# Swapping side chains on a nanobody against a probable nicotinate-nucleotide adenylyltransferase

The target is a probable nicotinate-nucleotide adenylyltransferase from Lachnospiraceae.

Target sequence: MKKIGILGGTFDPIHFGHLILAQEAKDICNLDEVWFMPAKTPPHKLGKKVSDFSLRKDMINLAIREHKGFYFSDFENTLEGNSYTFNTLEKLQDKYYNDKFYFIMGADSFYEIETWKNPDIILKVVELIVASRDYSNENLTLKNHYEYLKSKYKIRGIHFLDTMDIDISSTRIRELLISGGDIKRYVPEDVCRYIREKRIYA

Starting nanobody, numbered sequentially along the chain: QVQLVESGGGLVRTGGSLRLSCAASGSISKYPYVKWYRQAPGLQREWIATIYKKFPNIYASSVEGRFTGSRENEETVYLYLNNLEPEDTAVYYCEVLDYKTKERYWGQGTQVTVSS

The predicted pose of the binder on its target:
Amino acid sequence: MKKIGILGGTFDPIHFGHLILAQEAKDICNLDEVWFMPAKTPPHKLGKKVSDFSLRKDMINLAIREHKGFYFSDFENTLEGNSYTFNTLEKLQDKYYNDKFYFIMGADSFYEIETWKNPDIILKVVELIVASRDYSNENLTLKNHYEYLKSKYKIRGIHFLDTMDIDISSTRIRELLISGGDIKRYVPEDVCRYIREKRIYA
Amino acid sequence: QVQLVESGGGLVRTGGSLRLSCAASGSISKYPYVKWYRQAPGLQREWIATIYKKFPNIYASSVEGRFTGSRENEETVYLYLNNLEPEDTAVYYCEVLDYKTKERYWGQGTQVTVSS
Repeated sequence: MKKIGILGGTFDPIHFGHLILAQEAKDICNLDEVWFMPAKTPPHKLGKKVSDFSLRKDMINLAIREHKGFYFSDFENTLEGNSYTFNTLEKLQDKYYNDKFYFIMGADSFYEIETWKNPDIILKVVELIVASRDYSNENLTLKNHYEYLKSKYKIRGIHFLDTMDIDISSTRIRELLISGGDIKRYVPEDVCRYIREKRIYA
Repeated sequence: QVQLVESGGGLVRTGGSLRLSCAASGSISKYPYVKWYRQAPGLQREWIATIYKKFPNIYASSVEGRFTGSRENEETVYLYLNNLEPEDTAVYYCEVLDYKTKERYWGQGTQVTVSS
């Protein structure tokens, strides 16, 4: 039995914020692995057309290759139909029935989880790892929201990370590249080189 | 319990530099990151930097380019403050998180005063 964290997102591009979150989740929740599972359809387009799945895959693999226990997964991309999180997680748990899955999300997503398709299934089939950007001020609010969800849904488990002021976003990175700025502080060097060579955000 | 000691503060002129130190009881090297905050008189604590063991450091926009963090040895984390301005006058704190207890610890802080 492995404990596996799922970090979803567009990863356009992947950046140190994703890697830090994944490492924090792995260390604090004692996960064996973290799977970087990019969205099948990008949620939005900025600047040039959003990078193809193959480009995002290459960037992820470059970013994680030096990190023990980090893996790329195309599982959601192999599914037919809509790419709703509930469906992906349910099928993932069915396929890997001997493993335990933890879905990694931010506090904003946790407060808005009832706006997602079939949140009852998500809450039932996996445990959640919820990261807060200001946990000292949010701890009581997060606990209250957990008690609300617990009163309404069958919950497999929820874990709170008491991390992290991570002020890195793919949108700000793409904006910085458009203005001719340097992204080396936010993106692994191999990914920076790949972006330049492929002219992904130029 | 974890005890933190910040040091290296003092009085400097505008444009001056200081090196702050953060030391933990036992060893600072066991913590994956050390956060730096500052608190000016009458204001709330402001996050200014996170010094990682395995990742590049992250800085608040107010100090980016002027402040640099370093893990130069296993005993101490440093924060180099350059091109200081009067607005940087504050008590500076370092913070660690104990993963086992999930508690955050600060020291007593070190005063930085920047004169005109």

All structures and binding effects described here come from computational prediction, and none is a laboratory measurement.

## 1. F55L

With F55L in the nanobody's CDR2, predicted binding is much weaker. The original phenylalanine lies against the target's helical residues L19, I20 and Q23 and its loop residue H67. With leucine, the complex can no longer be modelled reliably. Since leucine is also hydrophobic, the patch probably needs a flat ring as well as a nonpolar surface. The starting sequence remains the working design.

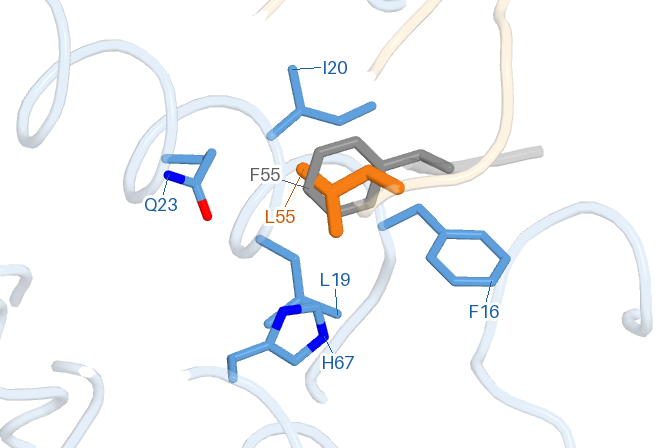
F55L near target F16, L19, I20, Q23 and H67, with the old side chain gray, the new one orange and target residues blue. These views use one predicted model apiece and draw its polar contacts as dashes; the text counts only contacts that most of the models share.

## 2. P56N

P56N, next along CDR2, is predicted to weaken binding sharply. The proline rests on target F16, whereas the asparagine mutant has no dependable docking position. Proline offers a small nonpolar surface and restrains the backbone, and a polar, more flexible residue plausibly gives up both benefits. P56 stays.

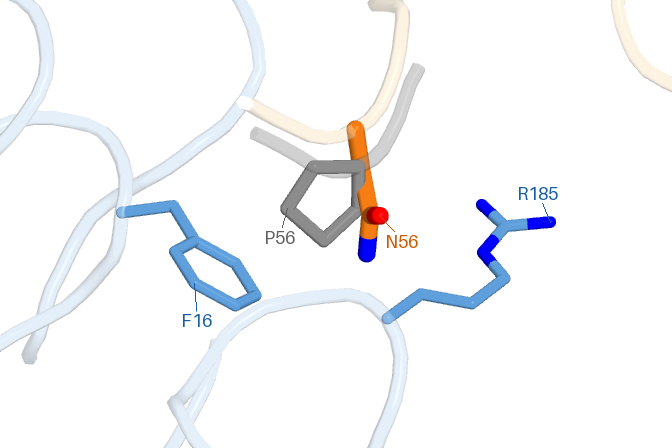
P56N, shown with target F16 and R185.

## 3. Y33R + R104K

The modelled interface improves greatly with Y33R + R104K. In CDR1, the tyrosine only grazes the target's acidic E24 and D162. Arginine forms salt bridges with both and hydrogen-bonds to the D162 backbone, linking a target helix to a strand. In CDR3, K104 keeps the old arginine's contact with target Y135 and adds a salt bridge to D162. Binder I58 also gains target I166, and binder Y99 gains E24.

Charge pairing is a likely explanation, though this mutant cannot divide the credit between the swaps. Both enter the working design.

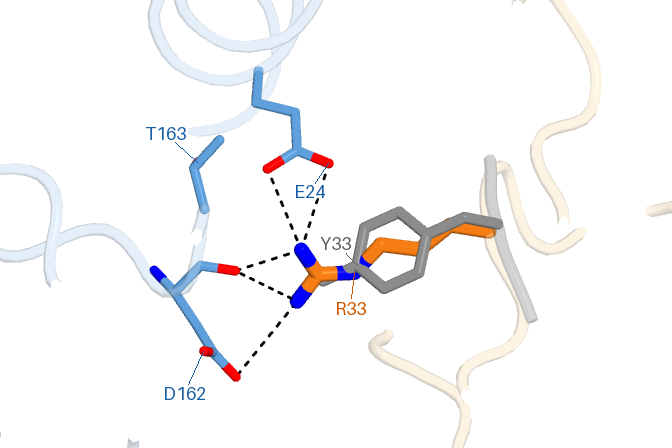
Y33R, shown with target E24, D162 and T163.

## 4. P56F

P56F makes predicted binding weaker. Phenylalanine keeps the proline's contact with target F16 and extends to I20 and H67, but the nanobody shifts. Binder Y52 trades its contact with target I20 for a hydrogen bond to E24, and CDR3 gains contacts at target I28. Meanwhile binder R33 loses its salt bridge to D162, and framework E64 its hydrogen bond to target Y186.

The rearrangement seems to cost more than the larger ring earns. Taken with the asparagine result, this suggests that proline's compact, rigid shape matters, and it is retained.

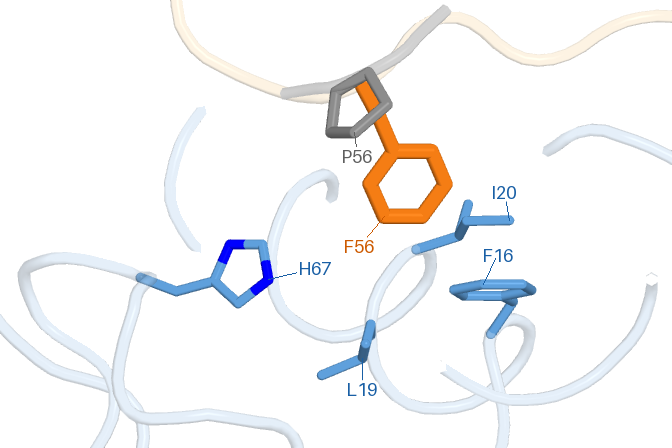
P56F with target F16, L19, I20 and H67, the old binder superimposed on the new pose.

## 5. I58F + Y99N + K102R

Predicted binding is stronger with I58F + Y99N + K102R. In CDR2, isoleucine reaches the target's loop residues I166 and I168, while phenylalanine spans these and the helical F16 and I20. In CDR3, asparagine keeps only target D27, giving up the tyrosine's contacts with E24 and I28. R102 touches I28 much as the lysine did.

The nanobody settles differently, bringing its L97 against I28, moving its E95 away from the like-charged D162 and losing the hydrogen bond from its E64 to Y186. Fuller hydrophobic coverage by F58 may drive the gain, but it is not tested alone. All three swaps are carried forward.

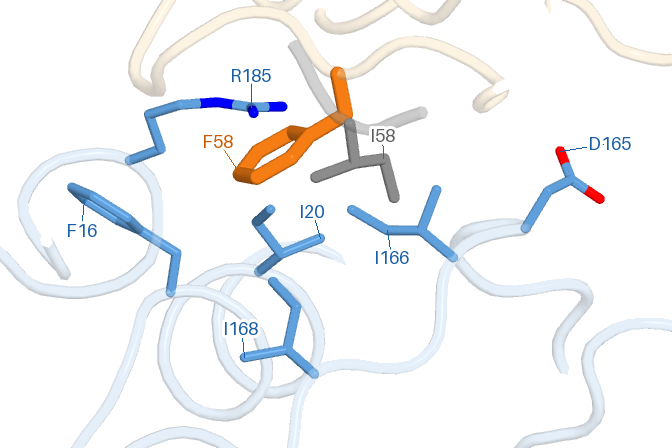
I58F, shown with target F16, I20, D165, I166, I168 and R185.

## 6. N99F

N99F is predicted to strengthen binding. Where asparagine meets only target D27, phenylalanine lies along E24, D27 and I28. Although two of these are acidic, their methylene groups and the neighboring isoleucine offer a surface that a ring can cover. That apparently outweighs binder L97 slipping off I28 and binder E95 returning close to D162. F99 joins the working design.

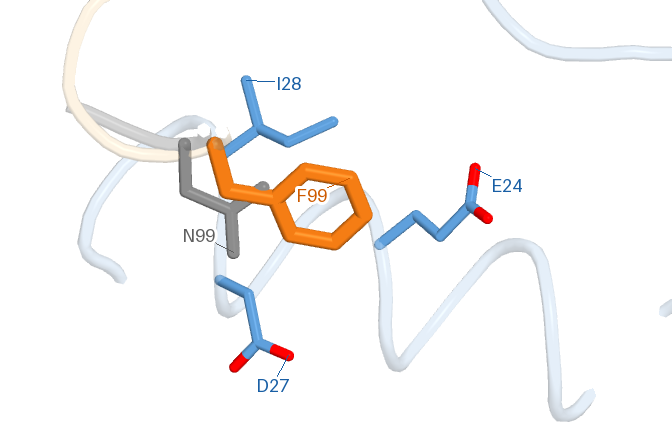
N99F, shown with target E24, D27 and I28.

## 7. F55H + L97K

With F55H + L97K, the modelled interface deteriorates. Histidine holds target I20 and Q23 but loses the phenylalanine's contacts with L19 and H67. In CDR3, lysine replaces a leucine that only brushes target I28 and D162, and forms a salt bridge to D162. Binder R33 also pairs with that aspartate, while binder K104 fits less closely against it.

The added charge pairs may fail to repay a smaller, more polar ring at 55, though either swap could contribute to the loss. Neither is kept.

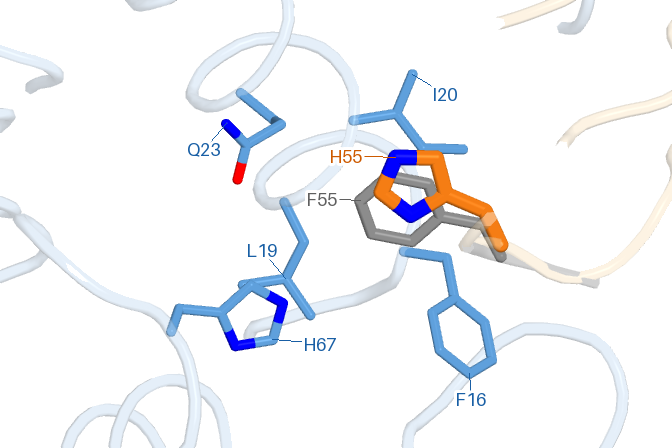
F55H, shown with target F16, L19, I20, Q23 and H67.

## 8. F58I + F99K + R102K

F58I + F99K + R102K leaves predicted binding far weaker. Binder position 58 loses target F16 and I168, keeping just I166. K99 makes a salt bridge to target D27 but gives up E24 and I28, and K102 still touches I28. As the pose moves, the hydrogen bond to the D162 backbone passes from binder R33 to binder K35, and binder L97 regains I28.

Removing both rings probably sacrifices more packing than the salt bridge can replace. The working design is unchanged.

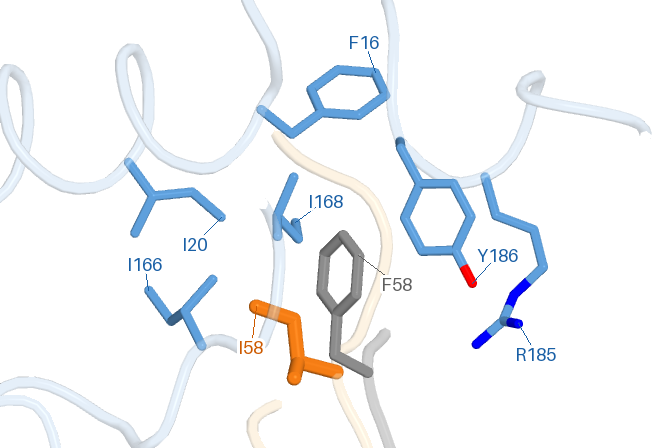
F58I, shown with target F16, I20, I166, I168, R185 and Y186.

## 9. K35W

K35W, in CDR1, is predicted to weaken binding. The lysine has only glancing contact with target D162 and T163, whereas tryptophan presses against both, along with D134 and M164. Despite the larger footprint, putting a bulky ring beside two aspartates may hinder their hydration, and it removes a complementary positive charge. K35 is retained.

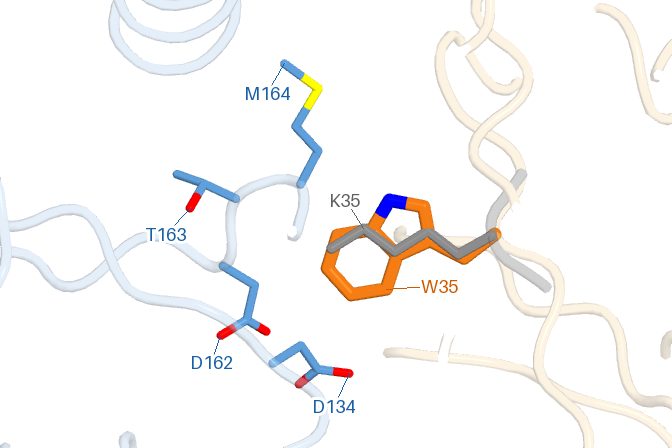
K35W, shown with target D134, D162, T163 and M164.

## 10. T50W

Predicted binding is weaker with T50W. This CDR2 threonine has no consistent partner on the target. Tryptophan reaches target I20 and I166, and a salt bridge appears between binder R45 and target D134. These contacts look favorable and do not explain the loss. Crowding is possible, since binder Y52 and F58 already use those isoleucines. The swap is dropped.

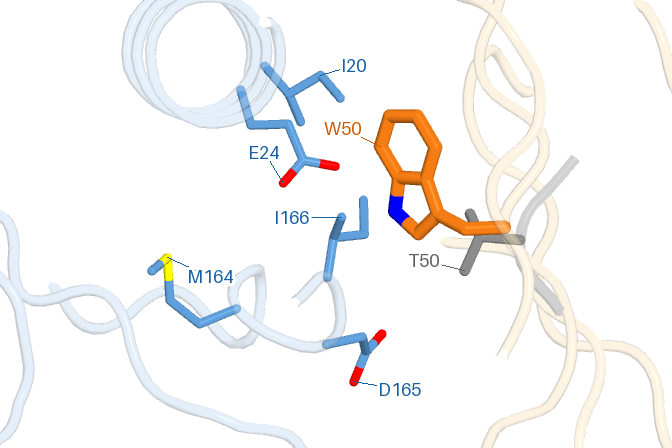
T50W, shown with target I20, E24, M164, D165 and I166.

## 11. T50A

T50A leaves predicted binding essentially unchanged. Neither threonine nor alanine makes lasting contact with the target, so trimming the side chain appears to remove nothing useful. The position seems to tolerate small residues better than tryptophan's bulk. The working design keeps T50.

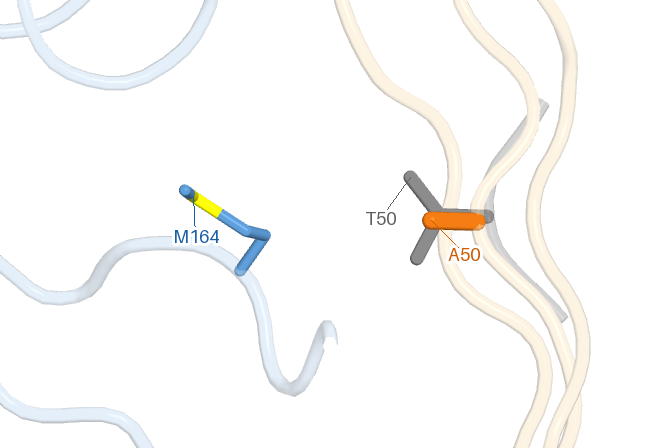
T50A, shown with target M164.

## 12. R33S + F58V + F99R

The modelled interface deteriorates severely with R33S + F58V + F99R. Serine scarcely reaches target E24, losing the arginine's salt bridge there and its hydrogen bond to the D162 backbone. Valine retains target I166 but not F16 or I168. R99, like the earlier lysine, pairs with target D27 and leaves E24 and I28.

Binder K35 picks up the backbone hydrogen bond and binder L97 touches I28, apparently too little to compensate. With three sites disturbed, no single swap can be blamed, and none is adopted.

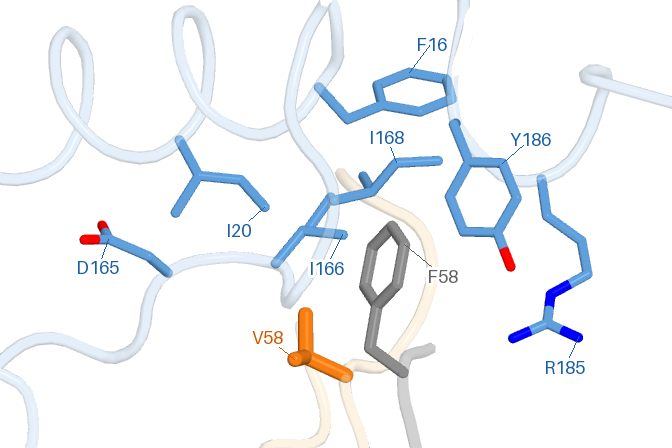
F58V, shown with target F16, I20, D165, I166, I168, R185 and Y186.

## 13. L97P + F99G

Predicted binding falls steeply with L97P + F99G. Proline loses the leucine's marginal contacts with target I28 and D162. Glycine leaves only a faint touch on I28 where phenylalanine covered E24, D27 and I28. Losing the ring is a plausible cause, but both swaps also alter backbone preferences and could reshape CDR3. The working design stands.

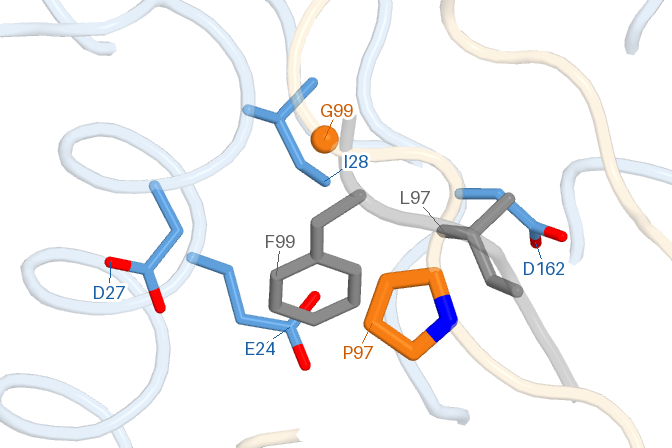
F99G and L97P, shown with target E24, D27, I28 and D162.

## 14. K104T

K104T makes no appreciable difference to predicted binding. The lysine lies against target D162 and forms a salt bridge with it, while threonine has no regular target contact. That bridge therefore seems dispensable, perhaps because it competes with hydration. This hints that R33 supplies most of the gain in mutant 3, although the surrounding design has since changed. K104 stays.

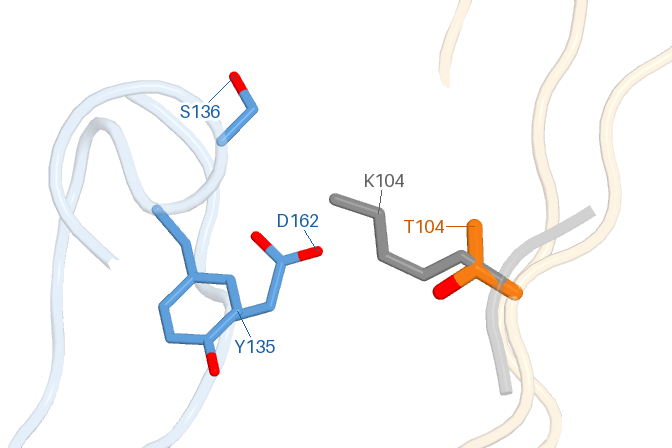
K104T, shown with target Y135, S136 and D162.

## 15. Y52L

Y52L, in CDR2, is predicted to weaken binding. Tyrosine and leucine both rest against target I20, so the contacts alone do not account for the difference. The broader ring may fit more snugly or help support the loop. Y52 remains in place.

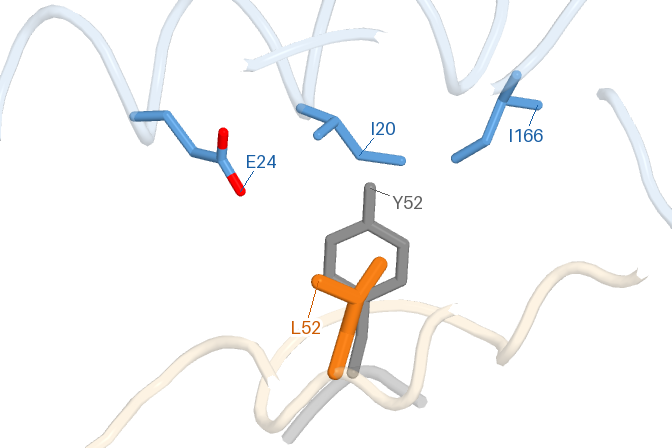
Y52L, shown with target I20, E24 and I166.

## 16. F55I

With F55I, predicted binding is drastically weaker. The phenylalanine's seat on target L19, I20, Q23 and H67 gives way to a complex with no trustworthy orientation. Isoleucine thus behaves like leucine, whereas the histidine-containing mutant still docks. The pattern points to a need for a planar ring, and F55 is kept.

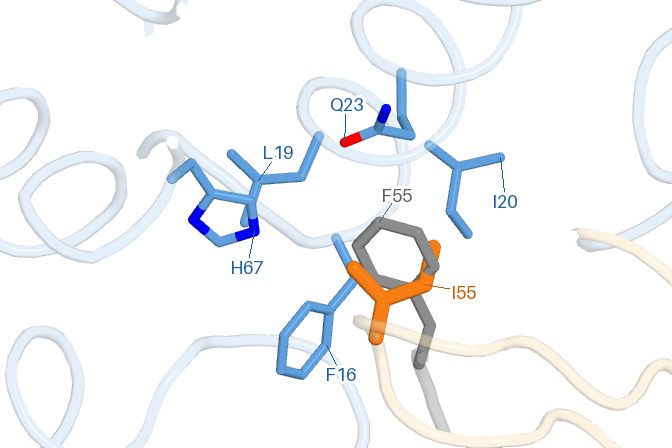
F55I, shown with target F16, L19, I20, Q23 and H67.

## 17. R33S + F58I + K104R

R33S + F58I + K104R is predicted to weaken binding greatly. Serine loses the arginine's hold on target E24 and the D162 backbone, and isoleucine again keeps I166 without F16 or I168. Binder F99 also loses E24. R104 preserves the lysine's contacts with D162, so the damage more likely comes from 33, 58 or both. Nothing is carried forward.

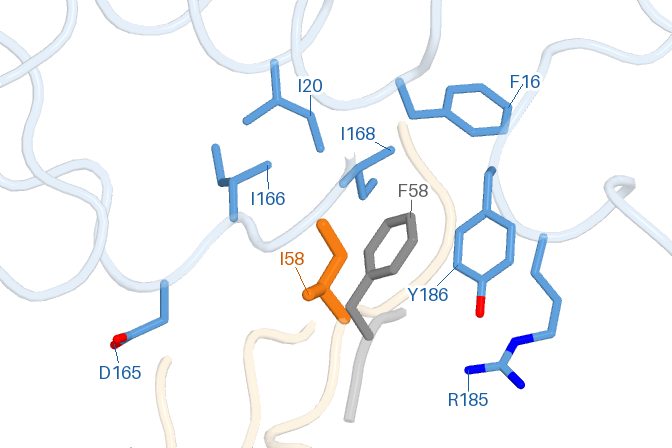
F58I, shown with target F16, I20, D165, I166, I168, R185 and Y186.

## 18. F55A + F58W

Predicted binding is far weaker with F55A + F58W. Beforehand, binder F55 covers target L19, I20, Q23 and H67, and binder F58 covers F16, I166 and I168. Afterwards, the placement is too uncertain to assign contacts. Given the leucine and isoleucine results, losing the ring at 55 could suffice, which leaves tryptophan's suitability at 58 unresolved. Both swaps are discarded.

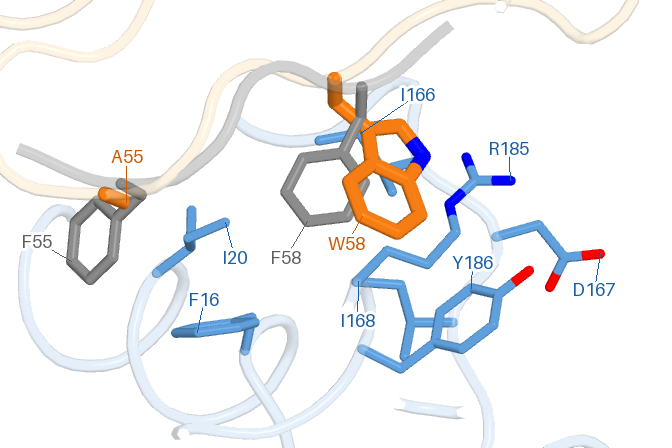
F58W and F55A, shown with target F16, I20, I166, D167, I168, R185 and Y186.

## The final design

Mutant 6 is the best overall, carrying Y33R + I58F + Y99F + K102R + R104K relative to the start. Its interface is modelled with confidence, and its predicted binding is much stronger than the starting nanobody's.

Final sequence: QVQLVESGGGLVRTGGSLRLSCAASGSISKYPRVKWYRQAPGLQREWIATIYKKFPNFYASSVEGRFTGSRENEETVYLYLNNLEPEDTAVYYCEVLDFKTREKYWGQGTQVTVSS

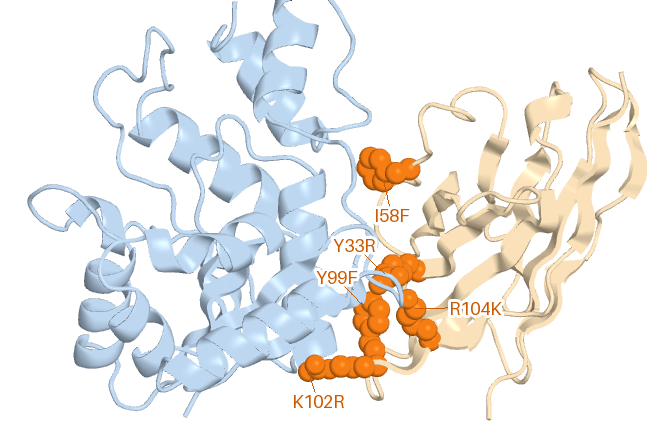
The whole final complex, with the target pale blue, the binder pale orange and side chains that differ from the start as orange spheres.

## What this target wants from a binder

The predictions favor aromatic coverage of the target's hydrophobic surface by CDR2. Binder F55, against target L19, I20, Q23 and H67, has the clearest support. Beside it, they favor a compact proline at 56 against F16 and tyrosine at 52 against I20. Phenylalanine at 58 joins F16 to I166 and I168, though its evidence comes only from combined swaps.

In CDR3, they favor phenylalanine at 99 across target E24, D27 and I28, with binder R102 also touching I28. Positive charge appears best placed at binder 33, where arginine reaches E24 and the D162 backbone, again judging from combined swaps. Framework E64 pairs with target R185 but is never varied. Position 104 tolerates losing its charge, and position 50 accepts alanine as well as threonine.

The predictions argue against aliphatic replacements at 52 or 55, asparagine or phenylalanine at 56, and tryptophan at 35 or 50. They also disfavor combinations that shrink 58 or exchange the ring at 99 for a positive charge. On this surface, well-fitted rings and a well-placed arginine are predicted to matter more than simply adding contacts or salt bridges.